The starting design is an antibody Fv that sits across a largely hydrophobic helical stretch and the neighbouring strands of its target, a pyridoxamine 5'-phosphate oxidase N-terminal domain-containing protein from Nocardiaceae. All structures and binding effects here are model predictions, so experiments could show something different.

Target: MTWNDLATSKYALLTTYKKDGTPVGTPVWVAPDGDRILIWTTRESWKVRRMRRDPRVLLQECDNRGRTVGTEVHTGTATILDADGTRHVRDTVASKYGVLGALAIRGHRLLRGAEASVGIAIAERGS

Starting Fv: VH: QITLKESGPTLVKPTQTLTLTCTFSGFSLSTSDVVVSWIRQPPGKALEWLALINSKGKSDNNPSLKSRLTVTKDTSKNQVVLTMTNMDPVDTATYYCARLSLSLSFAYWGQGTLVTVSS VL: DIQMTQSPSSLSTSVGDRVTITCRASQGILTGIAWYQQKPGKAPKLLIYETSKLQSGVASRFSGSGSGTDFTFTISSLQPEDVATYFCQQLSPLAITFGQGTKLEIK

Backbone model:
Amino acid sequence: MTWNDLATSKYALLTTYKKDGTPVGTPVWVAPDGDRILIWTTRESWKVRRMRRDPRVLLQECDNRGRTVGTEVHTGTATILDADGTRHVRDTVASKYGVLGALAIRGHRLLRGAEASVGIAIAERGS
Amino acid sequence: QITLKESGPTLVKPTQTLTLTCTFSGFSLSTSDVVVSWIRQPPGKALEWLALINSKGKSDNNPSLKSRLTVTKDTSKNQVVLTMTNMDPVDTATYYCARLSLSLSFAYWGQGTLVTVSS
Amino acid sequence: DIQMTQSPSSLSTSVGDRVTITCRASQGILTGIAWYQQKPGKAPKLLIYETSKLQSGVASRFSGSGSGTDFTFTISSLQPEDVATYFCQQLSPLAITFGQGTKLEIK
């Protein structure tokens, strides 16, 4: 599975690192954006805090429980996006996941407000 | 005044295709923000979302069943139709149609129809 | 999609008691959750939407709270008519998923 194939998968396992180096895997929804993989998530989450400190991440295809599918592991560098970048991520995720994606984005914005979520762009790193 | 009702066969043989119709009143799929969903419940088990369709005719299917499911609408008849291929005894369940609200919840349900899959 | 795990799976208690049921999501819920009551042979009845909002016509003894991955449903004073199965529901970009249910009985 290539980086571009991963961007179109249902889920990816995002591995971020604690300060002591401990890996933490979290299943996330992903969307393609050229050579980048986009992630939409909660701004006030531990994965976002970890990526602010250490932007190095791993991505793998996984099922809905976060169990990895196949053996390929991709390395990436995370960038926490600003408001305009986050809006682009929301639009891209809504387009990828159809009616449910649009409903989830709209519902989150109505319930929590636009600033409660954040977009992450992940650029592939060489091995 | 909002009502939904499921209709279709109650007994299906394995490998056959199930077609269920949801007929509703008190609302129309031509109005924006309306989504009708199919949900099933095997006897004694949890509810499982199957598929949904919006006012524009766009539909989503449960990823675990997506190749087996088709949802279509007939706005003039106030109907939504579920087609599910290759039925198996494990698909025996009560099938519901329900309206998904803007609050992302189901306030209005049909009474359900039990579909038994056996030889 | 997000798995919803309820606790406890069954509960037997007395009329007038406070009942607490929890749902834990496999990942953070961005859209809030709903709670349903289902009696044998009947369609589910919506009680709570958007985590904590009471559906029209639902008794005020029912309430909901929570955020992130942890959500709680409470009946402040159990009544005989509350014997039912209760379950939570979320909506995410890939799927709508329901908890496995909590069967509530009176001793």

Numbering runs sequentially along each chain, with no antibody scheme. Binder residues carry a VH or VL label, and unlabelled residues belong to the target.

CDR-L3 occupies the middle of the site. VL L91 lies against L100, L103 and A104, VL P93 against W29, Y97, G101 and A104, and VL L94 reaches over to K10 and Y11. On the VH side, VH L52 covers V99 and L100, while VH D60 hydrogen-bonds to their backbone and VH D33 forms a salt bridge with R106. Farther along, VL L30 meets W40, T42 and H108, and VL E50 rests on L111.

Each candidate is made from, and compared with, the best design so far, which I'll call the incumbent.

VL P93->F gives a better predicted binder than the start. The phenylalanine keeps the proline's partners and adds W40, V93 and I105, although VL L30 loses touch with T42 and VL S92 with W29. The likely explanation is a hydrophobic pocket between the helix and the strands that proline only partly fills and an aromatic ring occupies more deeply. This candidate becomes the incumbent.

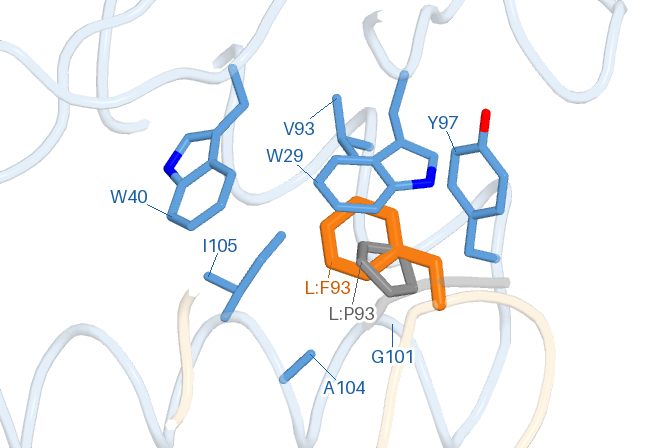
VL P93->F, with the old side chain in gray, the new one in orange, and target residues including W29, W40, V93, Y97 and I105 in blue. Dashes in these pictures mark polar contacts in a single prediction; a bond that most other predictions lack is treated as absent in the text.

VH L102->S/VL S92->N is predicted to improve binding. VH position 102 only grazes R106 with either side chain. At VL position 92, serine brushes L100, and asparagine adds faint contact with W29 and A104. Meanwhile VL D1 loses a backbone hydrogen bond with Y11, and VL L94 comes away from K10. These contacts don't explain the gain, and neither swap can be credited alone. Both are carried forward.

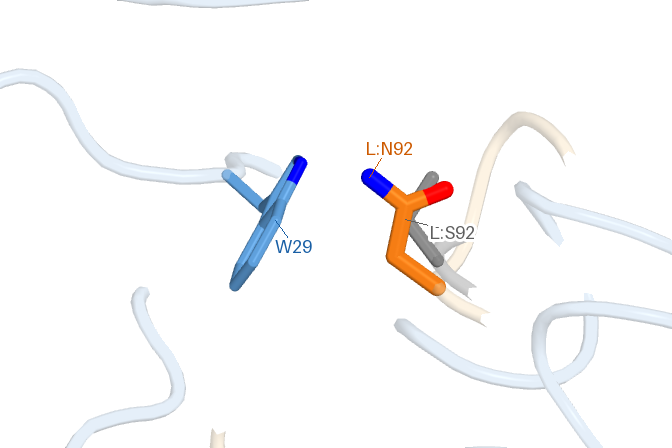
VL S92->N beside target W29.

VH K58->N/VH S102->T leaves predicted binding about the same. Asparagine skims V99 just as lysine does, and threonine has no consistent target contact where serine just reaches R106. VL L94 regains K10, with no net benefit. Both swapped positions lie on the fringe, which probably explains their tolerance. The incumbent stays.

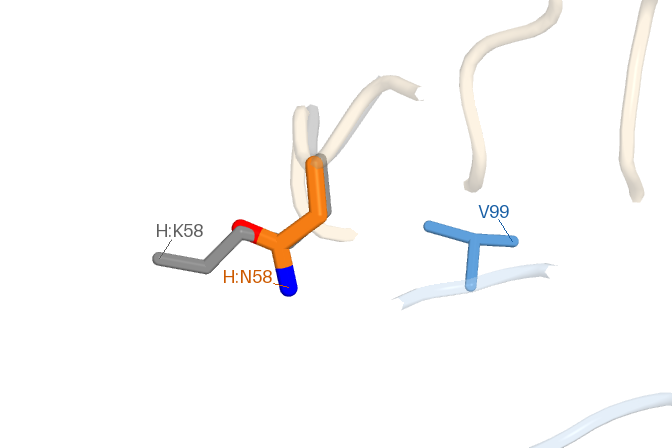
VH K58->N beside target V99.

VL L30->Y is predicted to stabilize the complex. In the incumbent, the leucine's only firm partner is W40. Tyrosine lies against both W40 and H108, and VL L94 picks up contact with W29. A longer, flat side chain plausibly suits this patch of ring-bearing residues, and its hydroxyl can tolerate a partly exposed location. The swap is kept.

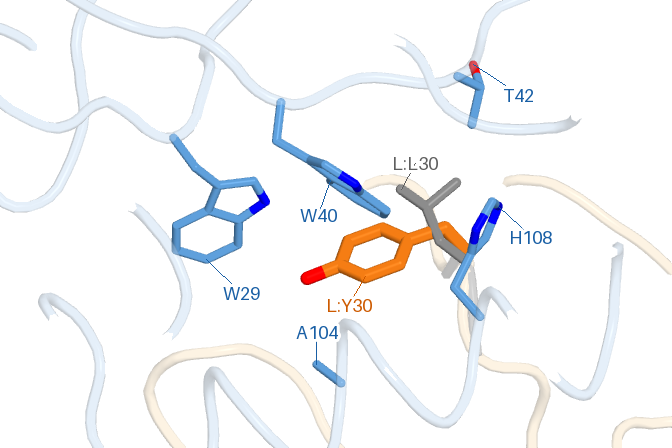
VL L30->Y with target W29, W40, T42, A104 and H108.

VL F93->P makes a far poorer predicted binder. Restoring proline gives up W40, V93 and I105, exactly the partners that phenylalanine adds. VH V35 also loses L103, and VL L94 loses W29. With the single swap now seen in both directions, there is good reason to infer that filling this pocket matters. Phenylalanine stays.

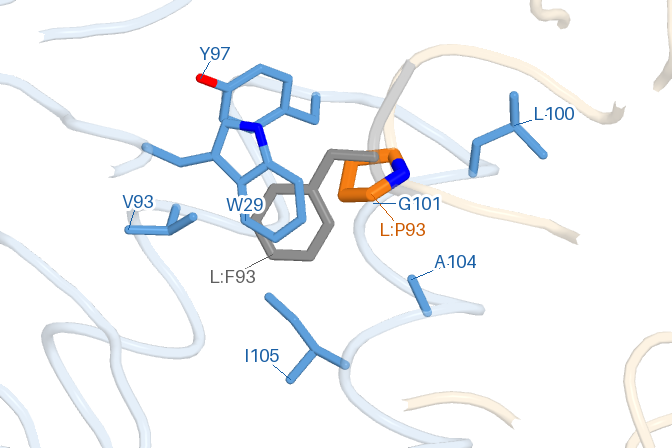
VL F93->P among target residues including W29, V93, Y97, A104 and I105.

With VL N92->W, the Fv is less likely to bind, by the model. Asparagine only brushes W29, L100 and A104, whereas tryptophan settles against W40 and A104, and VL T31 gains H108. However, VL Y30 loses its contact with W40. My reading is that the indole competes for a surface the tyrosine already uses well, so the new contacts come at a neighbour's expense. The swap is dropped.

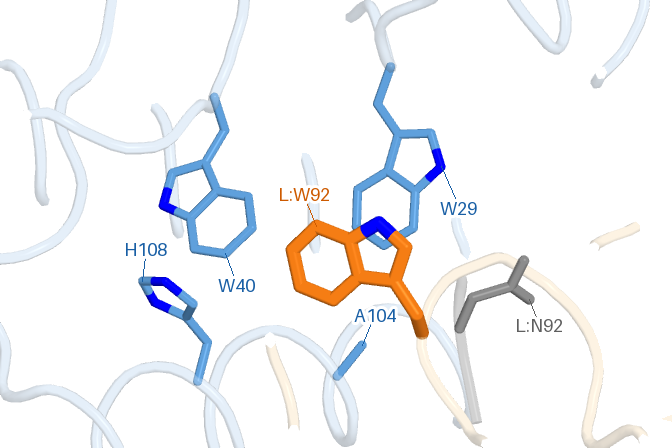
VL N92->W with target W29, W40, A104 and H108.

VL A95->Y is predicted to be roughly neutral for binding. Alanine is only just within reach of L100, and the much larger tyosine merely grazes L100 and Y11. Elsewhere, VH V35 loses its packing with L103 and VH D60 with L100. There seems to be room for a ring here but little for it to bury, and the incumbent is unchanged.

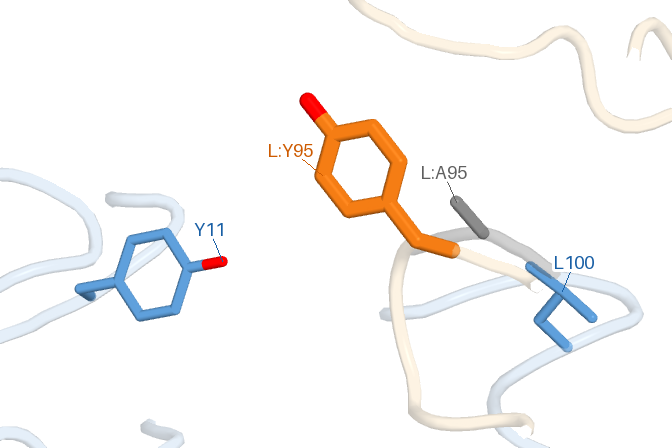
VL A95->Y near target Y11 and L100.

VL L91->W is predicted to impair binding severely. The leucine fits against L100, L103 and A104 at the centre of the helix face. With tryptophan, the model cannot place the Fv reliably, so there are no new contacts to interpret. A reasonable guess is that the space is already full and a rigid indole holds the surfaces apart. Leucine is retained.

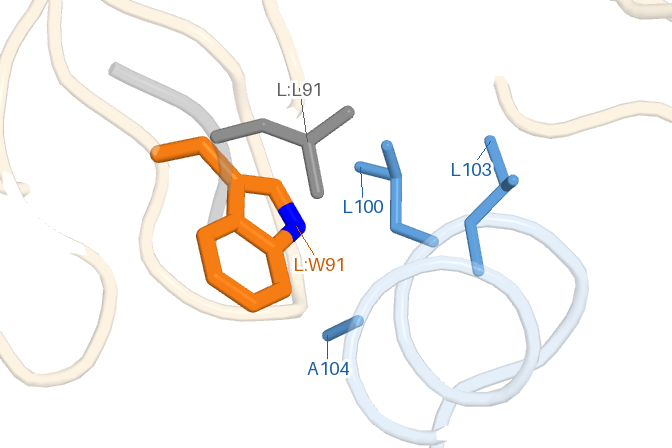
VL L91->W with target L100, L103 and A104.

VH D60->F/VL F93->W is much less likely to bind, by the model, and yields no dependable bound arrangement. In the incumbent, VH D60 hydrogen-bonds to the backbone of V99 and L100, which a phenylalanine side chain cannot do. VL F93 sits in the pocket lined by W29, W40, V93, Y97 and I105, where tryptophan may be too large. Either swap could be responsible, or both, and neither is kept.

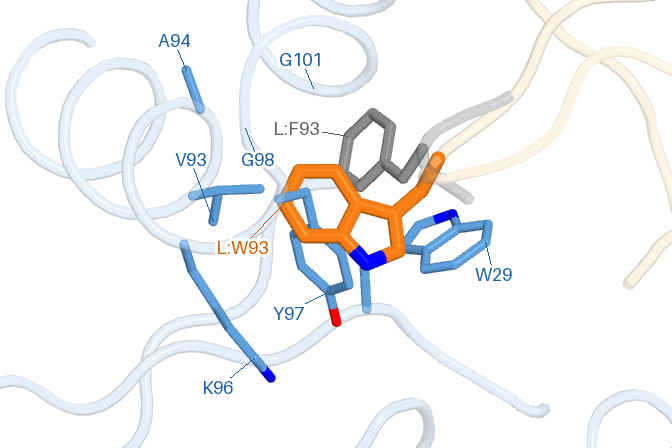
VL F93->W, overlaid on the incumbent's pose, with target residues including W29, V93, K96, Y97 and G101.

VH D33->Q is predicted to destabilize the complex. The aspartate's salt bridge with R106 becomes a hydrogen bond from a neutral amide. VL Y30 gains contact with T42, but that does not make up the difference. Since the partner is the same, the loss of negative charge opposite the arginine is the likeliest cause. Aspartate stays.

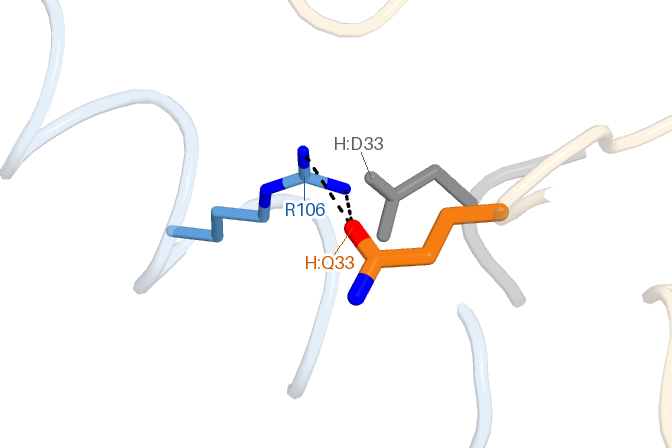
VH D33->Q opposite target R106.

VH L52->V/VH L104->W is a much poorer predicted binder. Valine still touches V99 and L100. At VH position 104, leucine contacts L103 and G107, while tryptophan adds A104, H108 and L111 and hydrogen-bonds to the backbone of L103. The surrounding contacts shift as well: among other changes, VH V35 trades L103 for V99, VH D60 loses its packing with L100, and VL Y30 loses H108. The bulky ring may disturb how the Fv sits, though the smaller valine could also contribute. The incumbent stands.

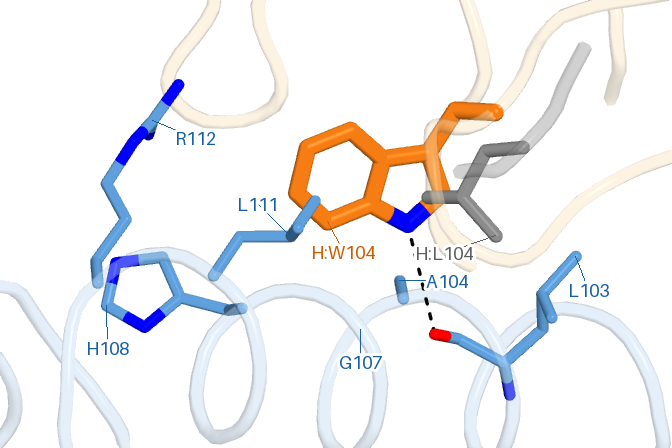
VH L104->W along target L103, A104, G107, H108, L111 and R112.

VL E50->D makes the Fv more likely to bind, by the model. Aspartate keeps the glutamate's contact with L111 and adds a salt bridge to R112. The charge is unchanged, so the shorter side chain presumably positions the carboxylate better. Other contacts move too and may play a part. VH L100 gains L103, VH L104 gains A104, and VL Y30 trades H108 for T42, while VH V35 and VH D60 lose packing with L103 and L100 respectively. This is the new incumbent.

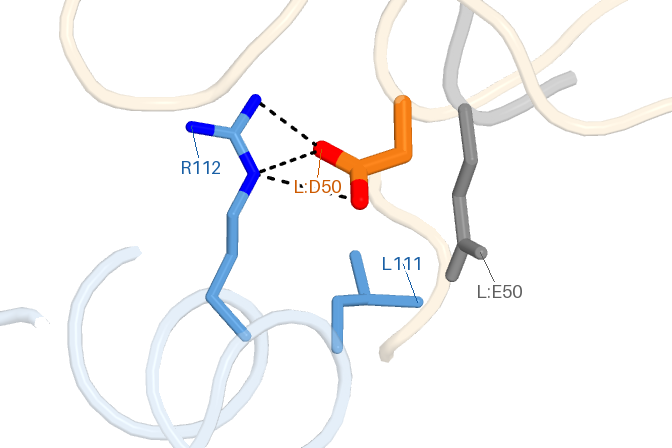
VL E50->D with target L111 and R112.

VH S103->D/VH L104->H is predicted to destabilize the complex greatly, and no trustworthy placement emerges. Before the swaps, the serine grazes L111 and the leucine lies against L103, A104 and G107. Putting a charge and a polar ring next to that nonpolar surface could mean shedding water without gaining polar partners, but the two effects cannot be separated. Both swaps are discarded.

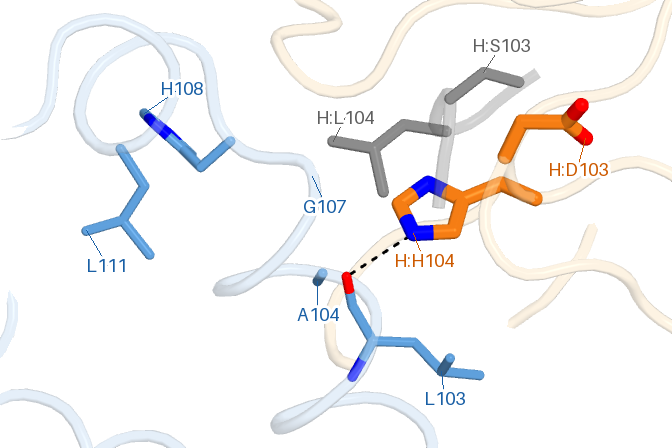
VH S103->D/VH L104->H with target L103, A104, G107, H108 and L111.

VH S101->G makes no appreciable difference to predicted binding. The serine's faint contact with L103 disappears, and VH D60 recovers its packing with L100. This side chain appears to contribute little to the interface, and the incumbent remains.

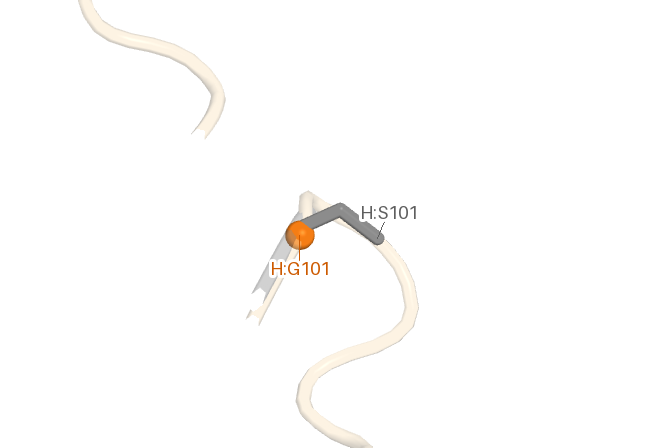
VH S101->G, with no target residue near enough to be drawn.

VH L104->Y is predicted to impair binding sharply. Tyrosine keeps the leucine's contacts with L103, A104 and G107, adds L111, and hydrogen-bonds to the backbone of A104 and H108. The losses are in VL, where VL Y30 gives up W40 and a hydrogen bond to K47, and VL Y49 gives up L111. This single swap suggests that a large ring here gains local contacts by displacing VL from its own. That would also fit the tryptophan and histidine candidates, though each carries a second swap. Leucine stays.

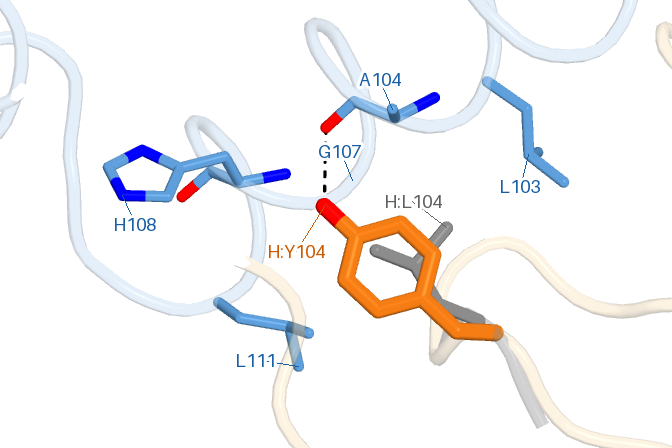
VH L104->Y along target L103, A104, G107, H108 and L111.

VH S32->D is about as likely to bind as the incumbent, by the model. Serine hydrogen-bonds to R106, whereas aspartate only skims R106 and L103 and forms no salt bridge. General attraction to the arginine may offset the lost hydrogen bond. The swap is not carried forward.

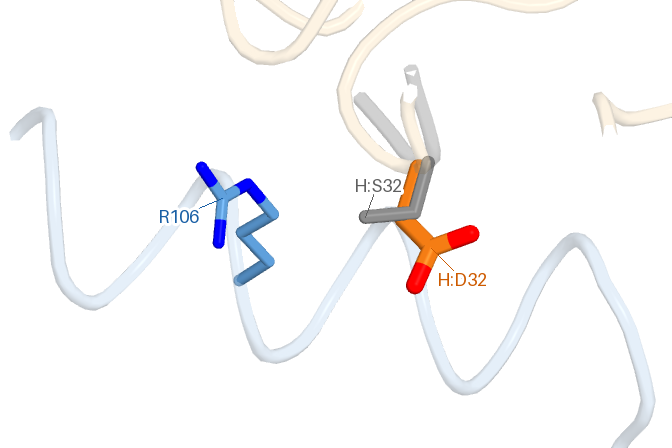
VH S32->D beside target R106.

The best design overall is therefore the incumbent established by VL E50->D. Relative to the start it carries VH L102->S/VL L30->Y/VL E50->D/VL S92->N/VL P93->F. It is a far better predicted binder than the starting Fv, and its interface is modelled with confidence.

Final Fv: VH: QITLKESGPTLVKPTQTLTLTCTFSGFSLSTSDVVVSWIRQPPGKALEWLALINSKGKSDNNPSLKSRLTVTKDTSKNQVVLTMTNMDPVDTATYYCARLSSSLSFAYWGQGTLVTVSS VL: DIQMTQSPSSLSTSVGDRVTITCRASQGIYTGIAWYQQKPGKAPKLLIYDTSKLQSGVASRFSGSGSGTDFTFTISSLQPEDVATYFCQQLNFLAITFGQGTKLEIK

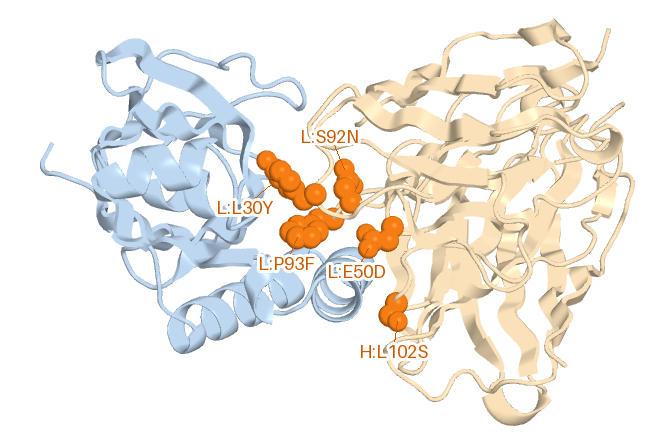
The whole final complex, with the target in pale blue, the binder in pale orange, and side chains that differ from the start as orange spheres.

For this target, the predictions favor a closely fitted hydrophobic centre. That means phenylalanine at VL 93, reaching into the pocket formed by W29, W40, V93, Y97 and I105, and tyrosine at VL 30 against W40. Along the helix face around L103 and A104, they favor medium-sized aliphatic side chains, with leucine at both VL 91 and VH 104.

Around that centre, they favor well-placed acids: aspartate at VL 50 for R112, and aspartate at VH 33 next to R106, although the final model shows the latter as a packing contact rather than a salt bridge. VH D60 keeps its hydrogen bonds to the backbone of V99 and L100 and looks worth preserving, though it is never swapped alone. The fringe swaps tried at VH 32, VH 58, VH 101 and VL 95 offer no predicted gain.

The predictions argue against underfilling the VL 93 pocket, neutralizing VH 33, or placing bulky rings at VL 91, VL 92 or VH 104. Where a larger side chain gains contacts on this surface, check what its neighbours lose.